Student: The target is a DNA-binding MarR family transcriptional regulator from Pseudomonadota.

Its sequence is: MPDTIDAHRLEKRRQATIRSRSRKDKHVYFQGVANARYLLRKVFRMVEERAKRARIDPLAHQALIQIYGSQGKSLRVKDVADRLDISQAFASSLVRVLVDNGYAIRSREGEDKRETRVTVTEAGVALLIGIDAAVQADVDAFTESLSEEDKEQALSILLFYVGTSIESSTSDAPL

The starting minibinder is: SSSSFSSSTRRQLIEALRALLRAVEEKIKDPDLPENQREIYELLANIIRKIIKDPGIDPEELEFIILMVRIIIAIIENM

Backbone model:
Amino acid sequence: MPDTIDAHRLEKRRQATIRSRSRKDKHVYFQGVANARYLLRKVFRMVEERAKRARIDPLAHQALIQIYGSQGKSLRVKDVADRLDISQAFASSLVRVLVDNGYAIRSREGEDKRETRVTVTEAGVALLIGIDAAVQADVDAFTESLSEEDKEQALSILLFYVGTSIESSTSDAPL
Amino acid sequence: SSSSFSSSTRRQLIEALRALLRAVEEKIKDPDLPENQREIYELLANIIRKIIKDPGIDPEELEFIILMVRIIIAIIENM
């Protein structure tokens, strides 16, 4: 008998969760955090599995994302290491895999530049697009499998976690 | 420590959020969209606009927010 999901009920639940953040007993707030983290972990696992199915190491896939997503679509190996929070030696091995598979190339800029930059090939861009599309399909299938109650709960939690209150709350920090 | 990588990365993430906002705004304009979905998309759009204007959200949190926005959109599309 419950109605379709509606914005008023979502906003009411979102506001209740926000109010629980400032309570002395934070259990309800951490229930929201736990549920949001669980959903995000499921999506991260989908990304990893799709990279594996495409025959690319999940961390090499992440390296490719960081290179292509960077301002100039290029990074130094040390920048890749920093973005992935790994050693430069490990980042270098990931880049070598990407180059060997034709997804990335190394280049040097200018005569005095001592650092090699890595850029993404057209094949590497196609790989990124293909994995993203497959992950989107997995997310769609997962969300389609949710009951209407679970969809409403997930929306409520995610809208809380993503955003600031829609109501004019001028201070989220009492101090 | 706002390291130099943080400011460049933040700009990229804000651009990604603006792209998501535009997609949501296009959904809101669709005359065939069910009204309950339109209202939820409007809530989402308002939240995204506030996030884009908030200079205090660091890049790591922005990445998290972007992923959540994509999940929210997927849920709305399957309502």

Tutor: All structures and effects here come from computational predictions of the interface, with nothing measured in a lab.

Student: What do F5W in the binder's first helix and L43F in its second do together?

Tutor: They are predicted to impair binding severely. Originally, binder Phe5 rests against target Arg83, and binder Leu43 grazes target Ala7 and Glu11. With both side chains enlarged, the binder has no reliable placement. The added bulk may not fit, but neither edit can be blamed alone.

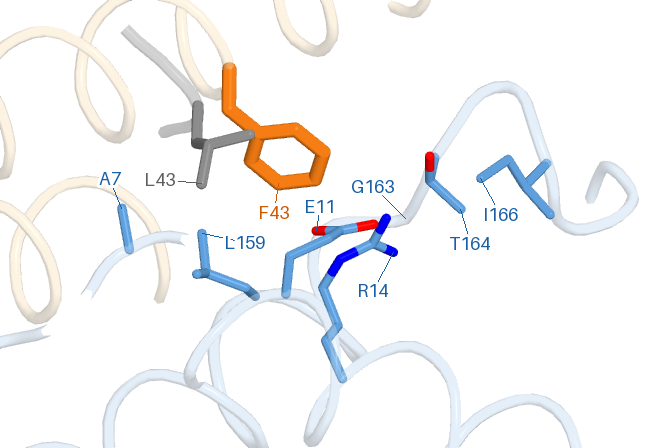
L43F is shown near target Ala7, Glu11 and Arg14, with the old side chain gray, the new one orange and target residues blue. Each close-up shows one of several predicted models, with close polar atoms joined by dashes; some don't hold up in repeat predictions, and the text doesn't count them.

Student: What about I76Y, in the third helix?

Tutor: This is a far poorer predicted binder than the starting design. Binder Ile76 only brushes target Leu155, yet tyrosine there leaves the complex uncertain. So light a contact does not explain the loss, though a large ring with a polar hydroxyl may be hard to accommodate.

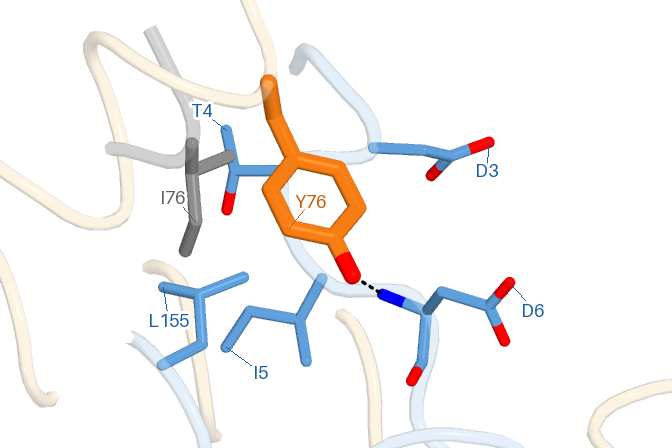
I76Y is shown with target Ile5, Asp6 and Leu155.

Student: And I76F combined with I72V, on the same helix?

Tutor: The predicted effect is strongly negative. Binder Ile72 normally nestles against target Leu155, Leu158 and Leu159, and no dependable arrangement emerges for the variant. Valine removes a carbon from that hydrophobic contact, while phenylalanine again puts a ring at binder position 76. Either or both could be responsible.

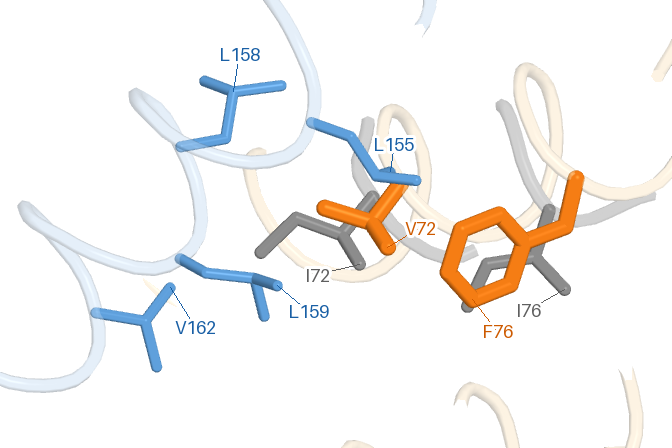
I72V and I76F are shown with target Leu155, Leu158 and Leu159.

Student: How does the design with E39H in the second helix and A74L in the third fare?

Tutor: Predicted binding is greatly impaired. Binder Glu39 starts in light contact with target Ala7, as binder Ala74 does with target Gln136, Val139, Asp140 and Thr143. The new contacts cannot be trusted. Leucine might crowd that mostly polar patch, but its effect cannot be separated from the histidine's.

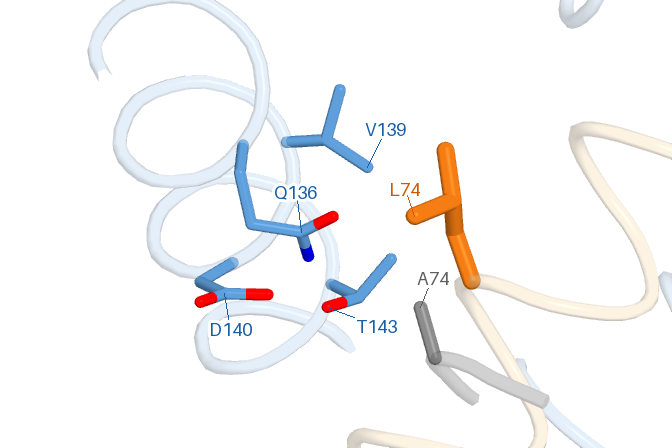
A74L is shown with target Gln136, Val139, Asp140 and Thr143.

Student: What happens with S8E, in the first helix?

Tutor: Predicted binding is essentially unchanged, so the starting design stays. Binder Ser8 skims target Gln71, whereas glutamate finds no lasting partner. The hydrogen bond from binder Gln12 to the backbone of target Gly69 also disappears, which suggests that it is dispensable.

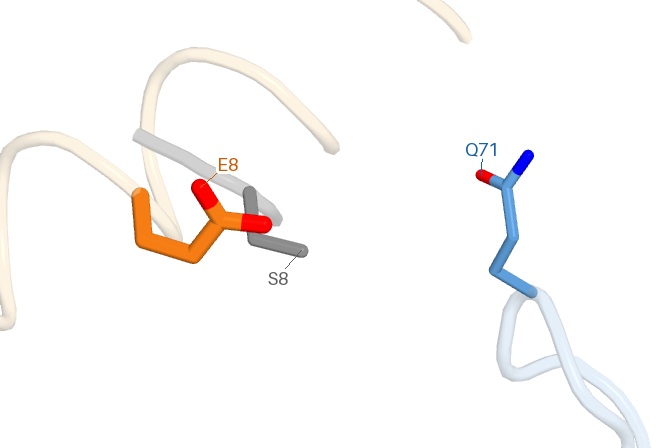
S8E is shown beside target Gln71.

Student: What does I72P do?

Tutor: It makes a much poorer predicted binder, with no convincing bound structure. Proline lacks the backbone hydrogen needed for helical hydrogen bonding, and it cannot reach toward the target's leucines as isoleucine does. It probably disturbs both the third helix and its packing.

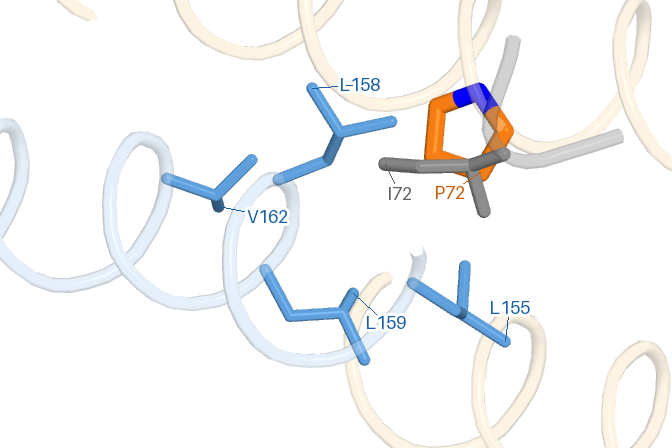
I72P is shown with target Leu155, Leu158, Leu159 and Val162.

Student: How about I40W in the second helix with L67I in the third?

Tutor: The pair has a large negative predicted effect. Binder Ile40 lies against target Ile5, Ala7 and Leu10, and binder Leu67 against target Leu40 and Phe44. After the edits, the binder's position is unresolved. Tryptophan may be too big, or isoleucine's branch near the backbone may fit poorly. Staying hydrophobic is evidently not enough.

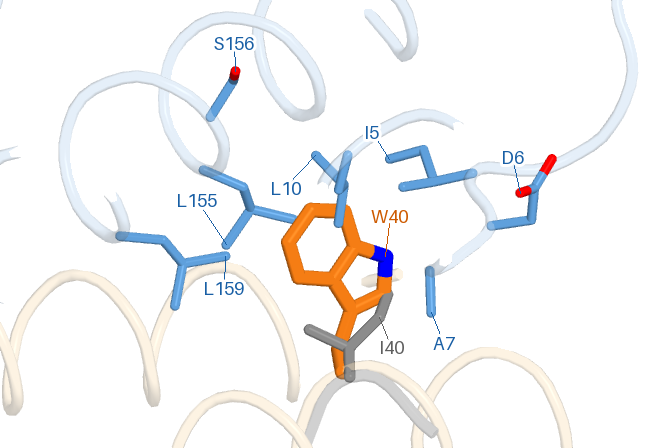
I40W is overlaid on the earlier design's pose, near target Ile5, Ala7 and Leu10.

Student: What is the outcome of F64Y, in the third helix?

Tutor: The predicted effect is neutral, and the edit is not kept. Binder Tyr64 meets target Leu40 just as Phe64 does. The ring appears to provide the contact, with the added hydroxyl making little difference.

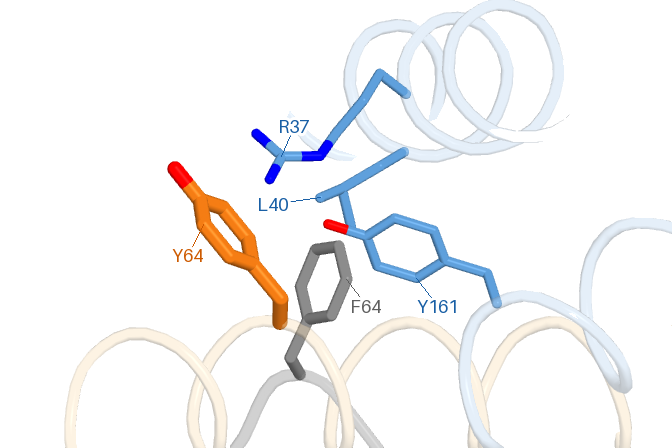
F64Y is shown with target Arg37, Leu40 and Tyr161.

Student: And K50M in the second helix together with I72W?

Tutor: These edits are predicted to impair binding sharply. Binder Lys50 has only a glancing contact with target Ile166, while binder Ile72 sits among the target's leucines. The variant has no trustworthy fit. Tryptophan plausibly overfills the leucine patch, although replacing the lysine could also contribute.

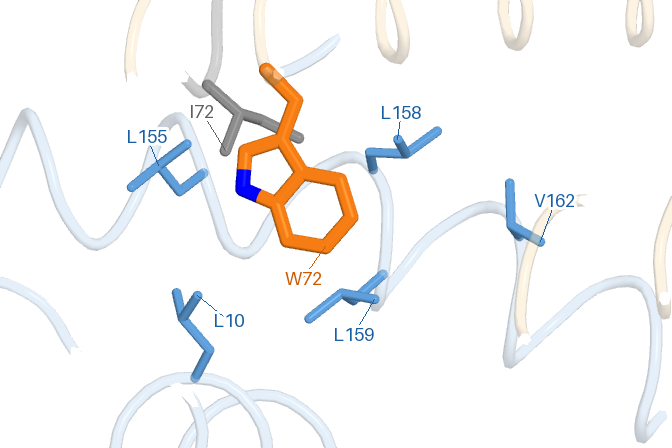
I72W is shown with target Leu10, Leu155, Leu158 and Leu159.

Student: What comes of E61R and L67F, both in the third helix?

Tutor: They are predicted to improve binding, and this becomes the best design so far. Binder Glu61 has no regular partner, but Arg61 forms a hydrogen bond to target Ser165. At binder position 67, the packing shifts from target Leu40 and Phe44 to target Val43 and Phe44. Arginine offers a long-reaching hydrogen bond donor, and phenylalanine a broad surface next to another aromatic ring. Either could account for the gain.

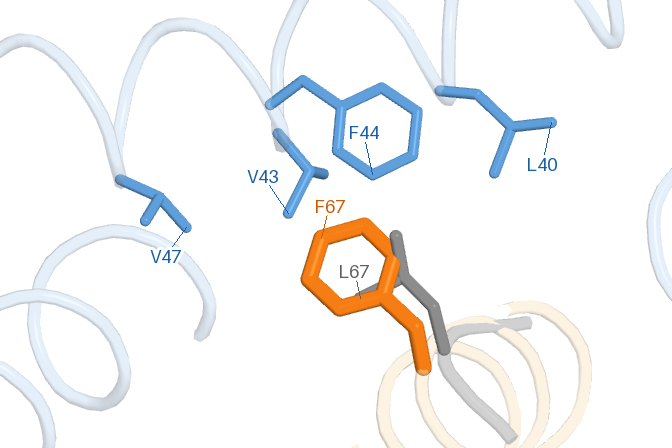
L67F is shown with target Leu40, Val43 and Phe44.

Student: Starting from that design, what does A74S do?

Tutor: The predicted effect is positive, so the serine is carried forward. Where binder Ala74 makes only faint contact, Ser74 forms hydrogen bonds with target Asp140 and Thr143. A small side chain with a hydroxyl seems well matched to this polar patch. Elsewhere, binder Arg70 gains a hydrogen bond to target Gln136, while binder Phe64 loses its contact with target Phe44.

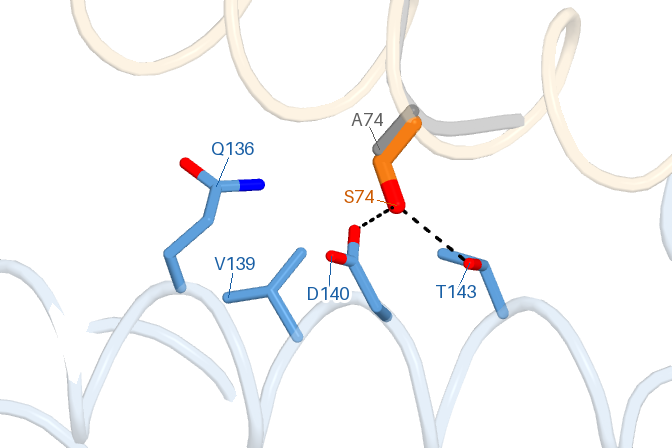
A74S is shown with target Gln136, Val139, Asp140 and Thr143.

Student: And I75V, at the neighboring position?

Tutor: That gives a poorer predicted binder than the best design so far, so isoleucine stays. Binder Ile75 fits against target Thr143, Lys151, Ala154 and Leu155. Valine keeps the other contacts but no longer reaches Ala154, suggesting that isoleucine's extra carbon helps fill the site.

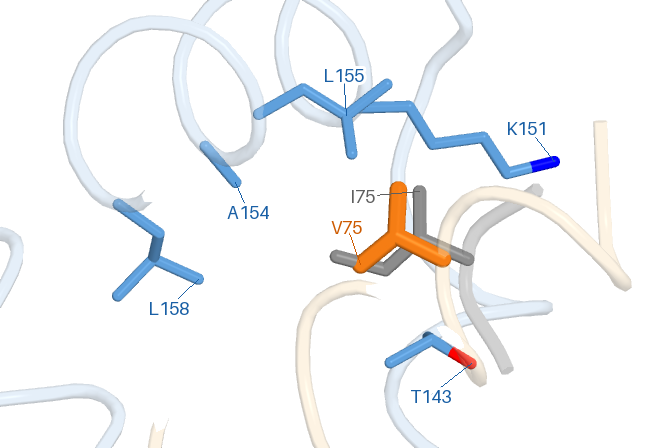
I75V is shown with target Thr143, Lys151, Ala154 and Leu155.

Student: What about M68A, in the middle of that helix?

Tutor: It is predicted to improve binding and joins the best design so far. Binder Met68 presses against target Leu40, Leu158, Tyr161 and Val162, which alanine only just reaches. Meanwhile, binder Phe64 regains target Phe44 and binder Ser74 settles against target Thr143, though binder Gln12 loses its bond to the backbone of target Gly69. Alanine's own contacts do not explain the gain. Perhaps removing a long side chain lets the helix seat more comfortably.

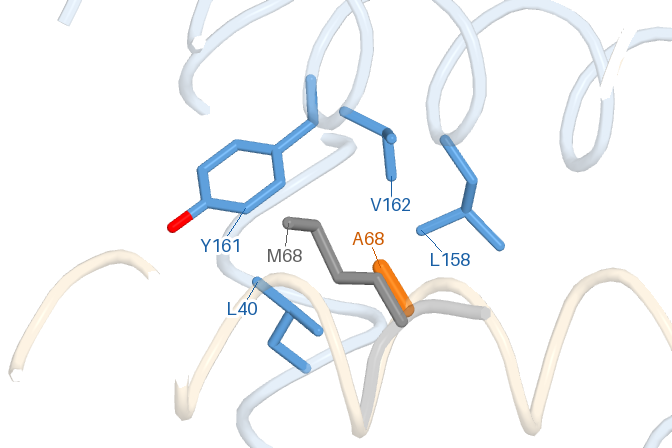
M68A is shown with target Leu40, Leu158, Tyr161 and Val162.

Student: How do R11V in the first helix and I75E in the third turn out?

Tutor: The result is a far poorer predicted binder, and both edits are dropped. Binder Arg11 is only marginally in touch with target Gln71, whereas binder Ile75 fills the site by target Ala154 and Leu155. No credible complex emerges afterward. Burying a charged glutamate there is a likely cause, but the paired edits leave that unproven.

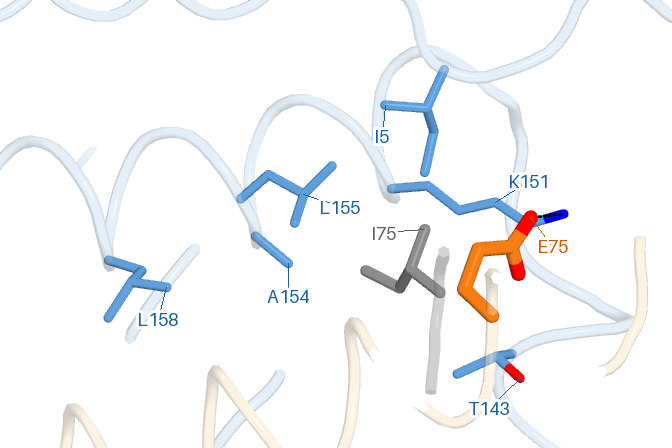
I75E is shown with target Thr143, Lys151, Ala154 and Leu155.

Student: What does Q12T do in the first helix?

Tutor: It leaves predicted binding about the same and is not retained. In the best design so far, binder Gln12 lies against target Gly69 and Ser70 and forms a hydrogen bond to target Arg83. The shorter threonine loses that bond and merely brushes Gly69 and Ser70, and binder Phe5 also parts from Arg83. These contacts appear to contribute little.

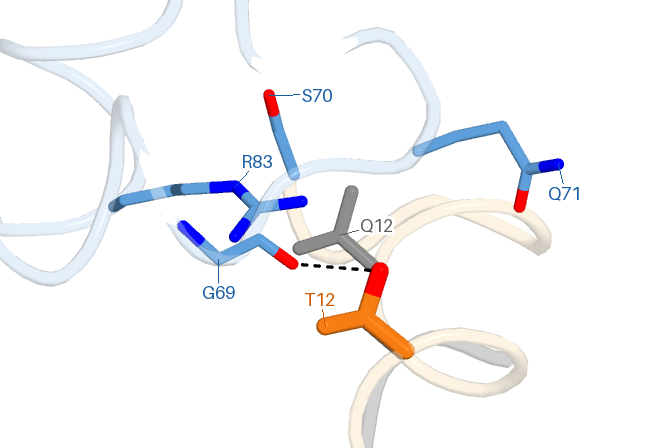
Q12T is shown with target Gly69, Ser70 and Arg83.

Student: And I47F in the second helix with I71L in the third?

Tutor: This is a better predicted binder, and both edits are kept. Binder Ile47 contacts target Val162, while Phe47 extends to target Arg14, Leu159, Gly163 and Ile166 as well. Binder Leu71 keeps isoleucine's contacts with target Val43 and Leu158 and adds target Leu39 and Phe142. The larger ring and the differently branched chain both seem to fill mostly hydrophobic space more fully, though their separate contributions are unknown.

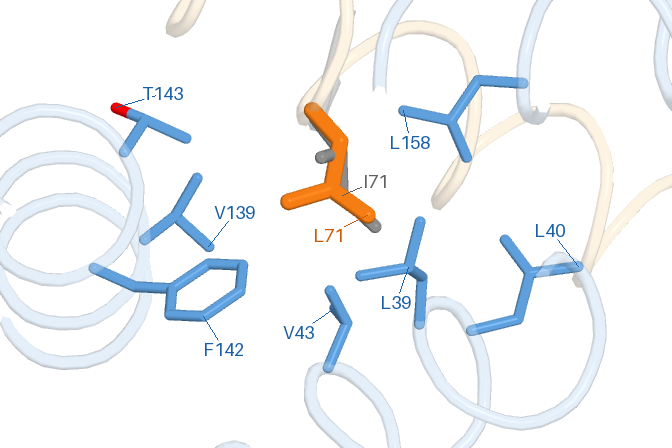
I71L is shown with target Leu39, Val43, Phe142 and Leu158.

Student: Which design is best overall?

Tutor: The one carrying I47F, E61R, L67F, M68A, I71L and A74S, which is a far better predicted binder than the start.

Its sequence is: SSSSFSSSTRRQLIEALRALLRAVEEKIKDPDLPENQREIYELLANFIRKIIKDPGIDPERLEFIIFAVRLIISIIENM

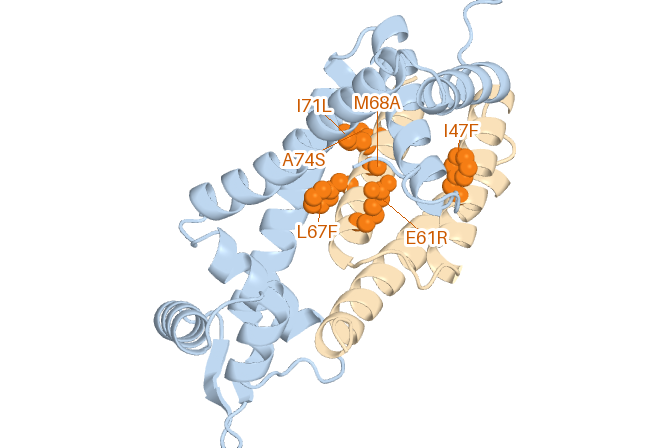
The whole final complex is shown with the target pale blue, the binder pale orange and the side chains that differ from the start as orange spheres.

Student: So what does this target want from a binder?

Tutor: The predictions favor closely fitted hydrophobic packing along the binder's third helix, supported by the second. Binder Phe67 and Leu71 cover the surface around target Val43, binder Ile72 and Ile75 meet the patch around target Leu155, and binder Phe47 spreads around target Val162. Binder Ile40 rests near the target's N terminus. Small alanine is preferred to methionine at binder position 68, and either phenylalanine or tyrosine serves at 64.

Around that core, they favor polar side chains with partners: binder Ser74 with target Asp140 and Thr143, and binder Arg61 near target Ser165, bonding in the final design to the backbone of target Pro174. Support for binder Phe47, Arg61, Phe67 and Leu71 comes only from paired edits. Binder Arg70 forms a salt bridge with target Asp132 and binder Asn78 a hydrogen bond with target Thr143, though no edit tests either.

The predictions argue against proline at binder position 72, a shorter side chain at 75 and an aromatic ring at 76. Less certainly, because those edits come in pairs, they also disfavor resizing 72, placing a charge at 75 and adding bulk at 5, 40, 43 or 74.